# A nanobody interface on a VOC family protein

The target was a protein of the vicinal oxygen chelate (VOC) family from Stappiaceae, possibly a single domain of it. The site combined β-strands with neighbouring loops and offered aromatic, aliphatic and charged side chains.

Target sequence: MTSAIRLRLDTLEIPVSDLQTSRNWYQTVFGVRTSSSDENHCQMAAEENDGPGVKFLLVQTESGQSLGFKNSSTDVDHSFADMEVDDLDGFYAALKDKGIKVPDLEEPKYDWAPKGFALQDPDGNRFGIFSFRKD

Starting nanobody: QVQLQESGGGLVQPGGSLRLSCTASESFSRIVMLGWYRQISGKERELVARILIREGSIDYSDSVKGRFTITRDNTKNTVYLQMNSLKRGDTAVYYCNAGIWISARAYEIWGQGTQVTVSS

Backbone model:
Amino acid sequence: MTSAIRLRLDTLEIPVSDLQTSRNWYQTVFGVRTSSSDENHCQMAAEENDGPGVKFLLVQTESGQSLGFKNSSTDVDHSFADMEVDDLDGFYAALKDKGIKVPDLEEPKYDWAPKGFALQDPDGNRFGIFSFRKD
Amino acid sequence: QVQLQESGGGLVQPGGSLRLSCTASESFSRIVMLGWYRQISGKERELVARILIREGSIDYSDSVKGRFTITRDNTKNTVYLQMNSLKRGDTAVYYCNAGIWISARAYEIWGQGTQVTVSS
């Protein structure tokens, strides 16, 4: 009988320059709410079953730090986290209606490809958002 | 860098069978599509069969349905194309193809191709 050691991603620690600005952004974008906070930290989680499945710990620090990276070999920008959404067009439209800065939504280059876009928080922390074809 | 290596092409008589295989050089979990395209001389490259990994579905072109079968060995980074009841019109270079999704970008990887010739 084989038993695997179980690990789960519990919390993403995210550098932010202004806790209140980023708290509002994360609540608006991901539907998470503050579960605890102090002067320099704000932990945010979804209610129950329908959120991103991890907590966000916003950590106030000096500006200029962000998650994500540029691949020095290819010059491609990478997200530090990719998130799947059930309805990409609906999510994108909701963000635009709420005044969230989003890139132009491009049609998939290939008929097998999911639809997606890169999303940056106020400090440039980069997420990938995608949805596989629902038809 | 993931590279695709095809094998199994060759010369076969009409009505015969061939099995193509394609092995990825490394296990790269961001592959979301794996399949076969072919290029008939003088024509554009066209889909033959593919596995859409996240959707859990398989697409076949109408011209090969019922004759070709695509399968995947999840443990060997390998995809197979079993080609039965081959016809002269199946003569083409067959390319293994992988679709990759990473950081909201899609791109394809292509094998070098393997010639399948159906001739009596």
């Amino acid at each position: 009988m084989t038993s695997a050691i179980r690990l789960r991603l519990d919390t993403l620690e995210i550098p932010v320059s202004d806790l209140q600005t980023s708290r509002n952004w994360y609540q608006t974008v991901f539907g998470v709410r503050t579960s605890s906070s102090d002067e320099n930290h704000c932990q945010m989680a979804a209610e129950e079953n329908d959120g991103p499945g991890v907590k966000f710990l916003l950590v106030q620090t000096e500006s200029g730090q962000s998650l994500g990276f540029k691949n020095s070999s290819t010059d491609v920008d990478h997200s530090f986290a990719d998130m799947e959404v059930d309805d990409l067009d609906g999510f994108y439209a909701a963000l635009k209606d709420k005044g969230i800065k989003v890139p132009d939504l491009e049609e998939p280059k290939y008929d097998w490809a999911p639809k997606g876009f890169a999303l940056q928080d106020p400090d440039g922390n980069r997420f990938g958002i995608f949805s596989f074809r629902k038809d | 860098q993931v590279q695709l290596q095809e094998s199994g092409g060759g010369l076969v008589q009409p009505g015969g069978s061939l099995r193509l295989s394609c092995t990825a050089s490394e296990s790269f979990s961001r592959i979301v599509m794996l399949g076969w395209y072919r290029q008939i001389s003088g024509k554009e490259r066209e889909l033959v069969a593919r596995i859409l990994i996240r959707e859990g579905s398989i697409d076949y072109s109408d011209s090969v349905k019922g004759r070709f079968t695509i399968t995947r060995d999840n443990t060997k980074n390998t995809v197979y194309l079993q080609m039965n009841s081959l016809k002269r019109g199946d003569t083409a270079v067959y390319y293994c193809n992988a679709g990759i999704w990473i950081s909201a970008r899609a791109y394809e990887i292509w094998g070098q191709g393997t010639q399948v010739t159906v001739s009596s």

All structures and binding outcomes here were computational predictions, and none was measured. Residues were numbered sequentially along each chain, without an antibody numbering scheme. Each round changed only the nanobody and was compared with the current lead, initially the starting design.

## CDR3 and CDR2 around the target's phenylalanines

Round 1 tested p.Trp101Arg in CDR3, where the tryptophan lay against target Pro114, Lys115, Gly116 and Phe130. The variant was a poorer predicted binder and was dropped. It could not be placed reliably on the target. A flexible, charged chain was probably an inadequate replacement for a broad ring on this largely nonpolar surface.

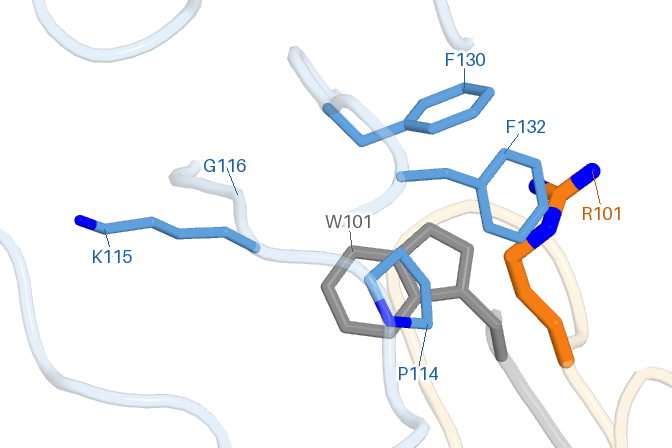
The p.Trp101Arg substitution near target Pro114, Lys115, Gly116 and Phe130, with the old side chain gray, the new one orange and target residues blue. Only one of the repeated predictions is pictured each time, with dashes for its possible hydrogen bonds; the text goes by what most predictions agree on, which may be fewer bonds.

In round 2, p.Glu55Met replaced a CDR2 glutamate that touched target Phe132. Predicted binding was essentially unchanged, and the current lead stayed. Methionine met the same ring, suggesting that this contact did not need a charge.

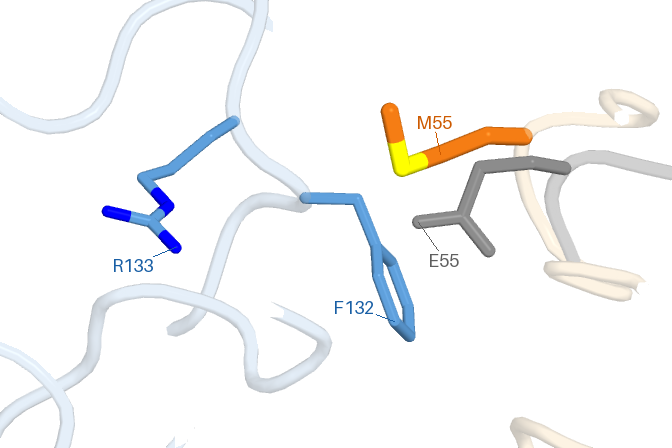
The p.Glu55Met substitution with target Phe132 and Arg133.

Round 3 combined p.Gly99Met/p.Ala104Trp in CDR3. The glycine grazed target Trp112, and the alanine touched target Phe117. The pair was predicted to bind more weakly and was set aside. No dependable binding geometry emerged; either larger side chain might have crowded the interface.

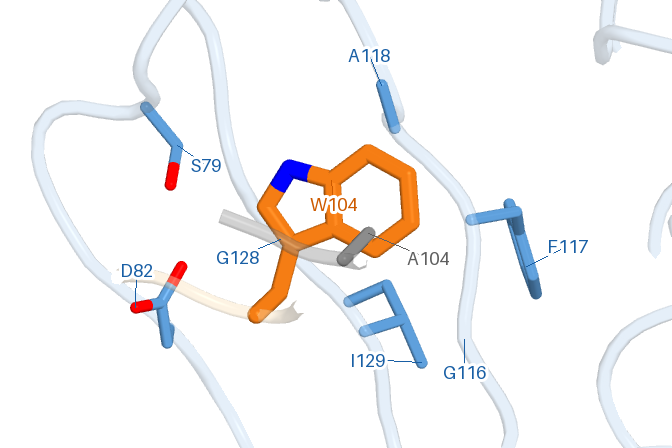
The p.Ala104Trp substitution with target Gly116, Phe117, Ala118 and Gly128.

## The target's Tyr110–Trp112 loop

Round 4 introduced p.Ala106Thr at a CDR3 alanine resting against target Tyr110 and Trp112. This was a better predicted binder and became the current lead. Threonine kept both contacts and reached target Ala113. Meanwhile, nanobody Trp101 gained target Phe132 but left Lys115 and Gly116, and nanobody Arg30 lost its salt bridge to target Asp82. The benefit could have come from local packing or from this wider adjustment.

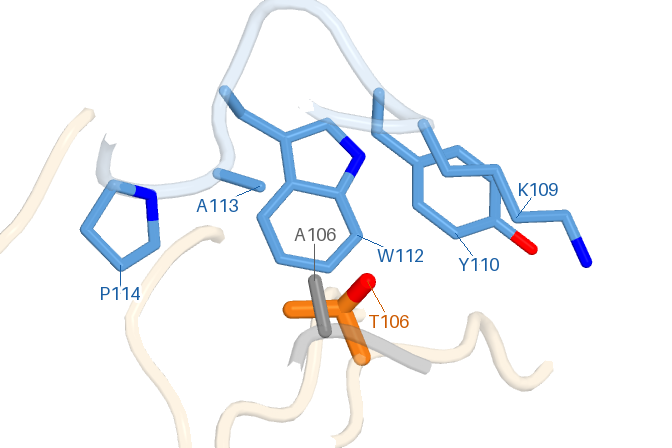
The p.Ala106Thr substitution with target Tyr110, Trp112 and Ala113.

Round 5 paired p.Arg54Met/p.Thr106Ile. The CDR2 arginine formed a salt bridge with target Glu84 and touched Phe132, while the threonine contacted target Tyr110, Trp112 and Ala113. Predicted binding was far weaker, and the pair was discarded. Its placement was too uncertain to read contacts. Isoleucine may have been too bulky, but the two effects could not be separated.

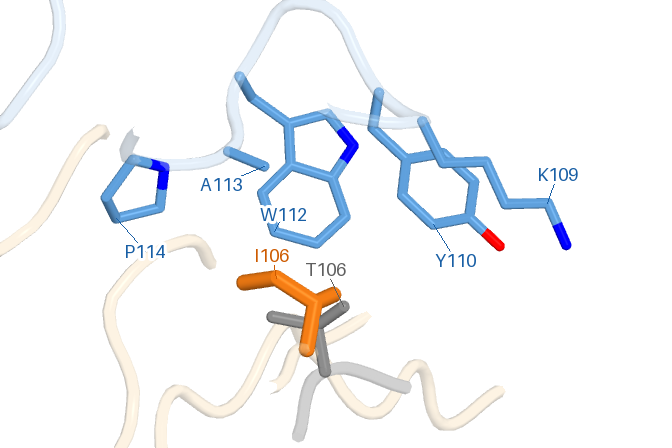
The p.Thr106Ile substitution with target Tyr110, Trp112 and Ala113.

## The target's strands and C-terminal tail

In round 6, the substitutions were p.Glu55Gln/p.Ala104Leu. In the current lead, the glutamate touched target Phe132 and Arg133, and the alanine had no consistent partner. The variant was predicted to bind more tightly, so both were carried forward. Leucine reached target Phe117, Ala118 and Gly128, while glutamine kept Phe132 and hydrogen-bonded to the target's Arg133 backbone. Nanobody Ser57 gained a hydrogen bond to target Asp135, and nanobody Trp101 lost target Phe132. Nonpolar burial and the added hydrogen bonds were both plausible contributors.

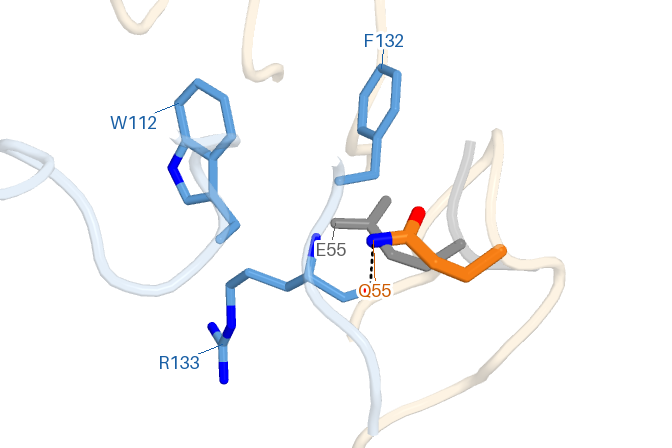
The p.Glu55Gln substitution with target Phe132 and Arg133.

Round 7 rearranged CDR2 charges with p.Arg54Glu/p.Ser57Arg. The arginine had engaged target Glu84 and Phe132, and the serine target Asp135. The pair made no appreciable difference to predicted binding and was not kept. Glu54 retained only Phe132, whereas Arg57 formed a salt bridge with Asp135 and a hydrogen bond to the target's Lys134 backbone. Nanobody Arg50 also no longer sat near the like charge of target Arg133. Gains may have offset losses, or these polar contacts may have mattered little.

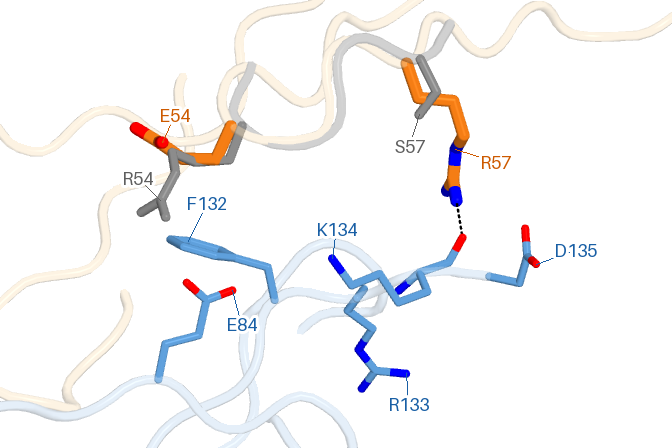
The p.Arg54Glu/p.Ser57Arg substitutions with target Glu84, Phe132, Lys134 and Asp135.

## Around target Trp112

Round 8 made p.Ile100Val, shortening a CDR3 side chain that only brushed target Trp112. It was an equivalent predicted binder, and the current lead remained. Valine was just as peripheral. Nanobody Ser57 lost its hydrogen bond to target Asp135, suggesting that this bond contributed little.

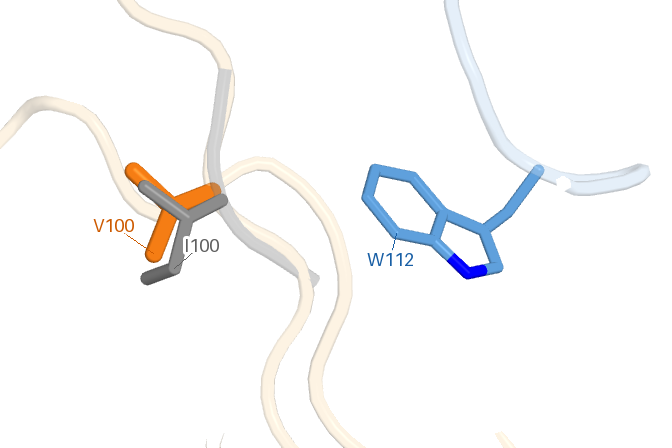
The p.Ile100Val substitution with target Trp112.

In round 9, p.Met33Phe changed a CDR1 methionine lying against target Trp112. Weaker binding was predicted, so methionine stayed. Phenylalanine still met Trp112, while nanobody Val32 gained target Pro114 and nanobody Gln55 lost target Phe132. The rigid ring perhaps fitted less comfortably than the flexible methionine.

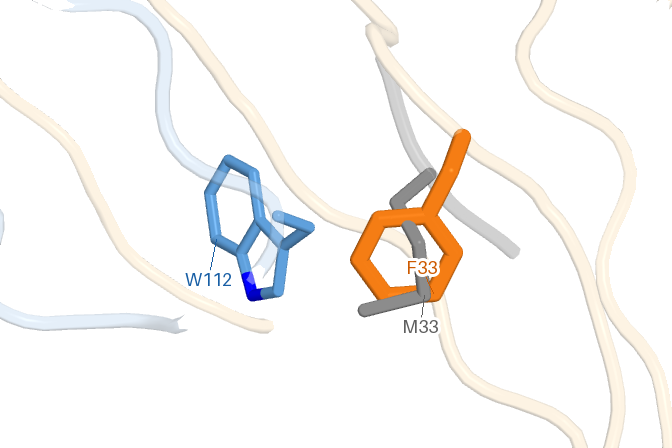
The p.Met33Phe substitution with target Trp112.

Round 10 applied p.Thr106Ala, removing the threonine that touched target Tyr110, Trp112 and Ala113. The result was a better predicted binder and became the current lead. Alanine kept both aromatic partners but lost Ala113, and nanobody Gln55 lost target Phe132. These contacts did not explain the gain. Because threonine had been favored in round 4, the preference may have depended on the intervening substitutions at positions 55 and 104.

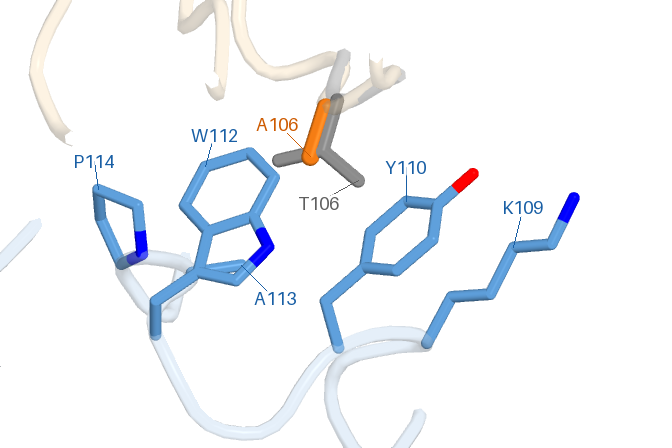
The p.Thr106Ala substitution with target Tyr110, Trp112 and Ala113.

## Target Phe117 and Glu84

Round 11 tested p.Leu104Ala alone. The leucine now lay against target Phe117, Gly128 and Phe130. The variant was a much poorer predicted binder, and leucine was retained. Alanine made no lasting contact, although nanobody Gln55 regained target Phe132. This isolated the leucine's importance, which probably came from covering a nonpolar patch that a methyl group could not fill.

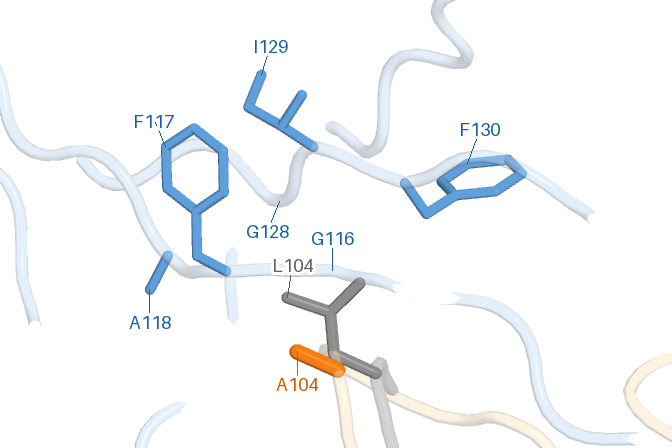
The p.Leu104Ala substitution with target Phe117, Gly128 and Phe130.

Round 12 combined p.Arg54Lys/p.Leu104His, replacing the arginine at target Glu84 and Phe132 and the leucine at target Phe117, Gly128 and Phe130. The pair was predicted to bind much more weakly and was rejected. Lysine touched Phe132 without the salt bridge, histidine contacted target Gly116, Phe117 and Ala118, and nanobody Gln55 regained Phe132. Given round 11, replacing leucine with a more polar ring was a plausible cause, though it was not isolated.

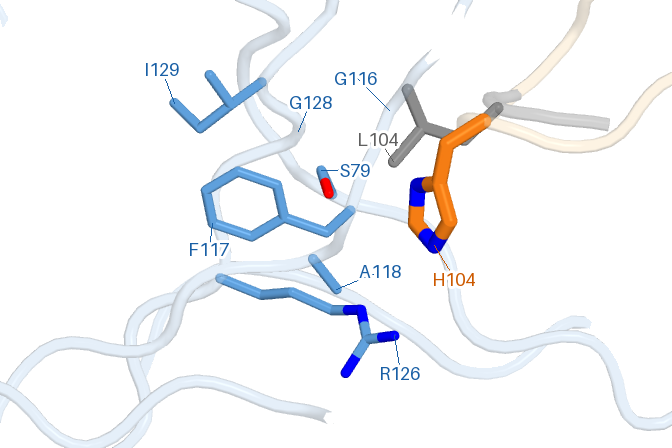
The p.Leu104His substitution with target Gly116, Phe117 and Ala118.

In round 13, p.Arg54Pro by itself removed the arginine that engaged target Glu84 and Phe132. Predicted binding was about the same, so the current lead stood. Proline kept only Phe132. The salt bridge therefore appeared dispensable, which cast more suspicion on the CDR3 substitutions in rounds 5 and 12.

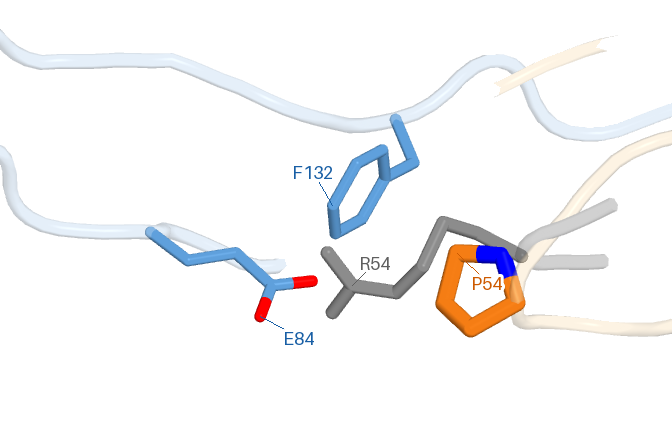
The p.Arg54Pro substitution with target Glu84 and Phe132.

## CDR3 at target Trp112 and His78

Round 14 introduced p.Gly99Phe where the glycine had only slight contact with target Trp112. This poorer predicted binder was not adopted. Phenylalanine reached target Tyr110, Trp112 and Ala113, and nanobody Val32 and Trp101 gained target Pro114 and Lys115, respectively. However, contacts from nanobody Val32 to target Trp112 and from nanobody Ala106 to target Tyr110 disappeared, as did the salt bridge from nanobody Arg50 to target Asp111. The added bulk probably displaced its neighbours, in keeping with round 3.

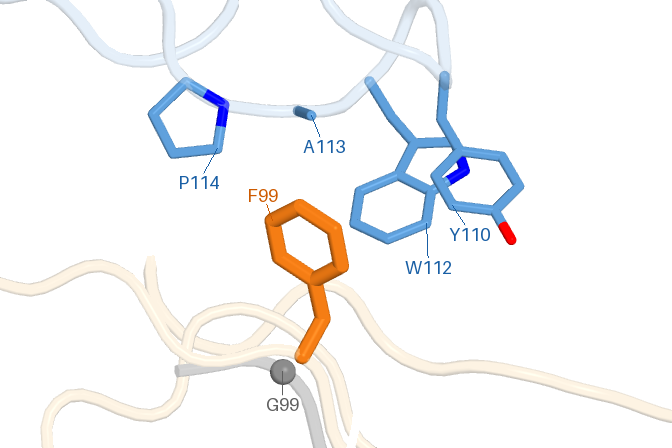
The p.Gly99Phe substitution with target Tyr110, Trp112 and Ala113.

Round 15 made p.Ser103Met at a CDR3 serine hydrogen-bonded to target His78. The variant was predicted to bind more weakly, and serine stayed. Methionine touched the histidine without that bond, suggesting that a small polar partner suited it better.

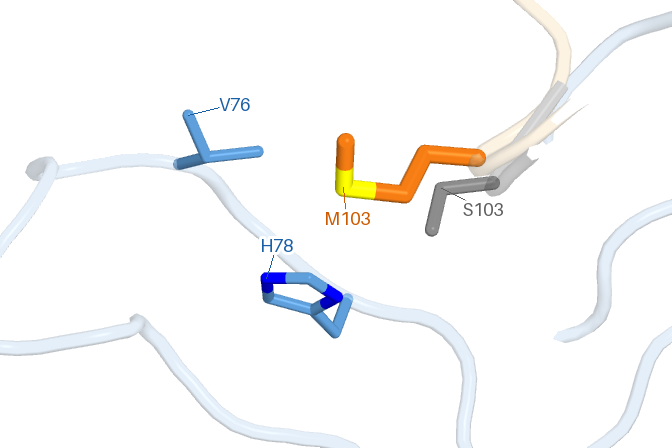
The p.Ser103Met substitution with target Val76 and His78.

## The interface as a whole

The best design came from round 10 and differed from the start only by p.Glu55Gln/p.Ala104Leu. It was a far better predicted binder, with a confidently modelled interface.

Final nanobody: QVQLQESGGGLVQPGGSLRLSCTASESFSRIVMLGWYRQISGKERELVARILIRQGSIDYSDSVKGRFTITRDNTKNTVYLQMNSLKRGDTAVYYCNAGIWISLRAYEIWGQGTQVTVSS

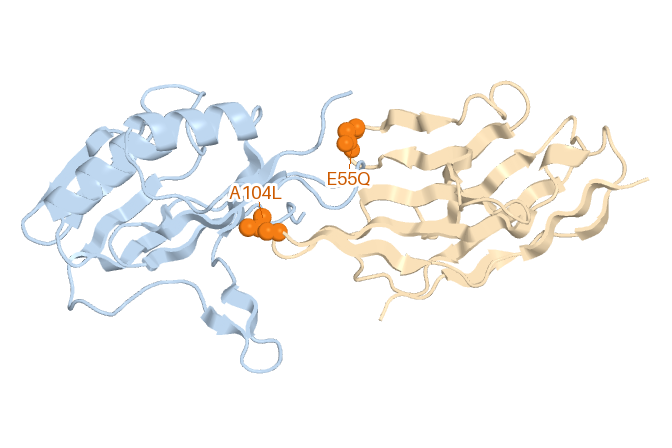
The final complex, with the target pale blue, the nanobody pale orange and the p.Glu55Gln/p.Ala104Leu side chains as orange spheres.

The predictions favored a largely nonpolar interface carried by CDR3. Nanobody position 104 needed a medium-sized aliphatic side chain, leucine, against target Phe117, Gly128 and Phe130. Position 101 favored tryptophan over arginine at target Pro114 and Phe130, and position 103 favored a small hydrogen-bonding partner for target His78.

Around target Trp112, the preferred nanobody residues were flexible Met33, minimal Gly99 and a small residue at 106, alanine in the final context. Nanobody Val32, Leu52 and Glu108 also contacted that ring, and Arg50 paired with target Asp111, but these positions were never varied. Nanobody positions 54, 55, 57 and 100 appeared more tolerant, and the separate contribution of Gln55 remained unresolved.

The predictions argued against adding bulk around target Trp112, shrinking nanobody Leu104, putting arginine at position 101 or giving up the hydrogen bond to target His78.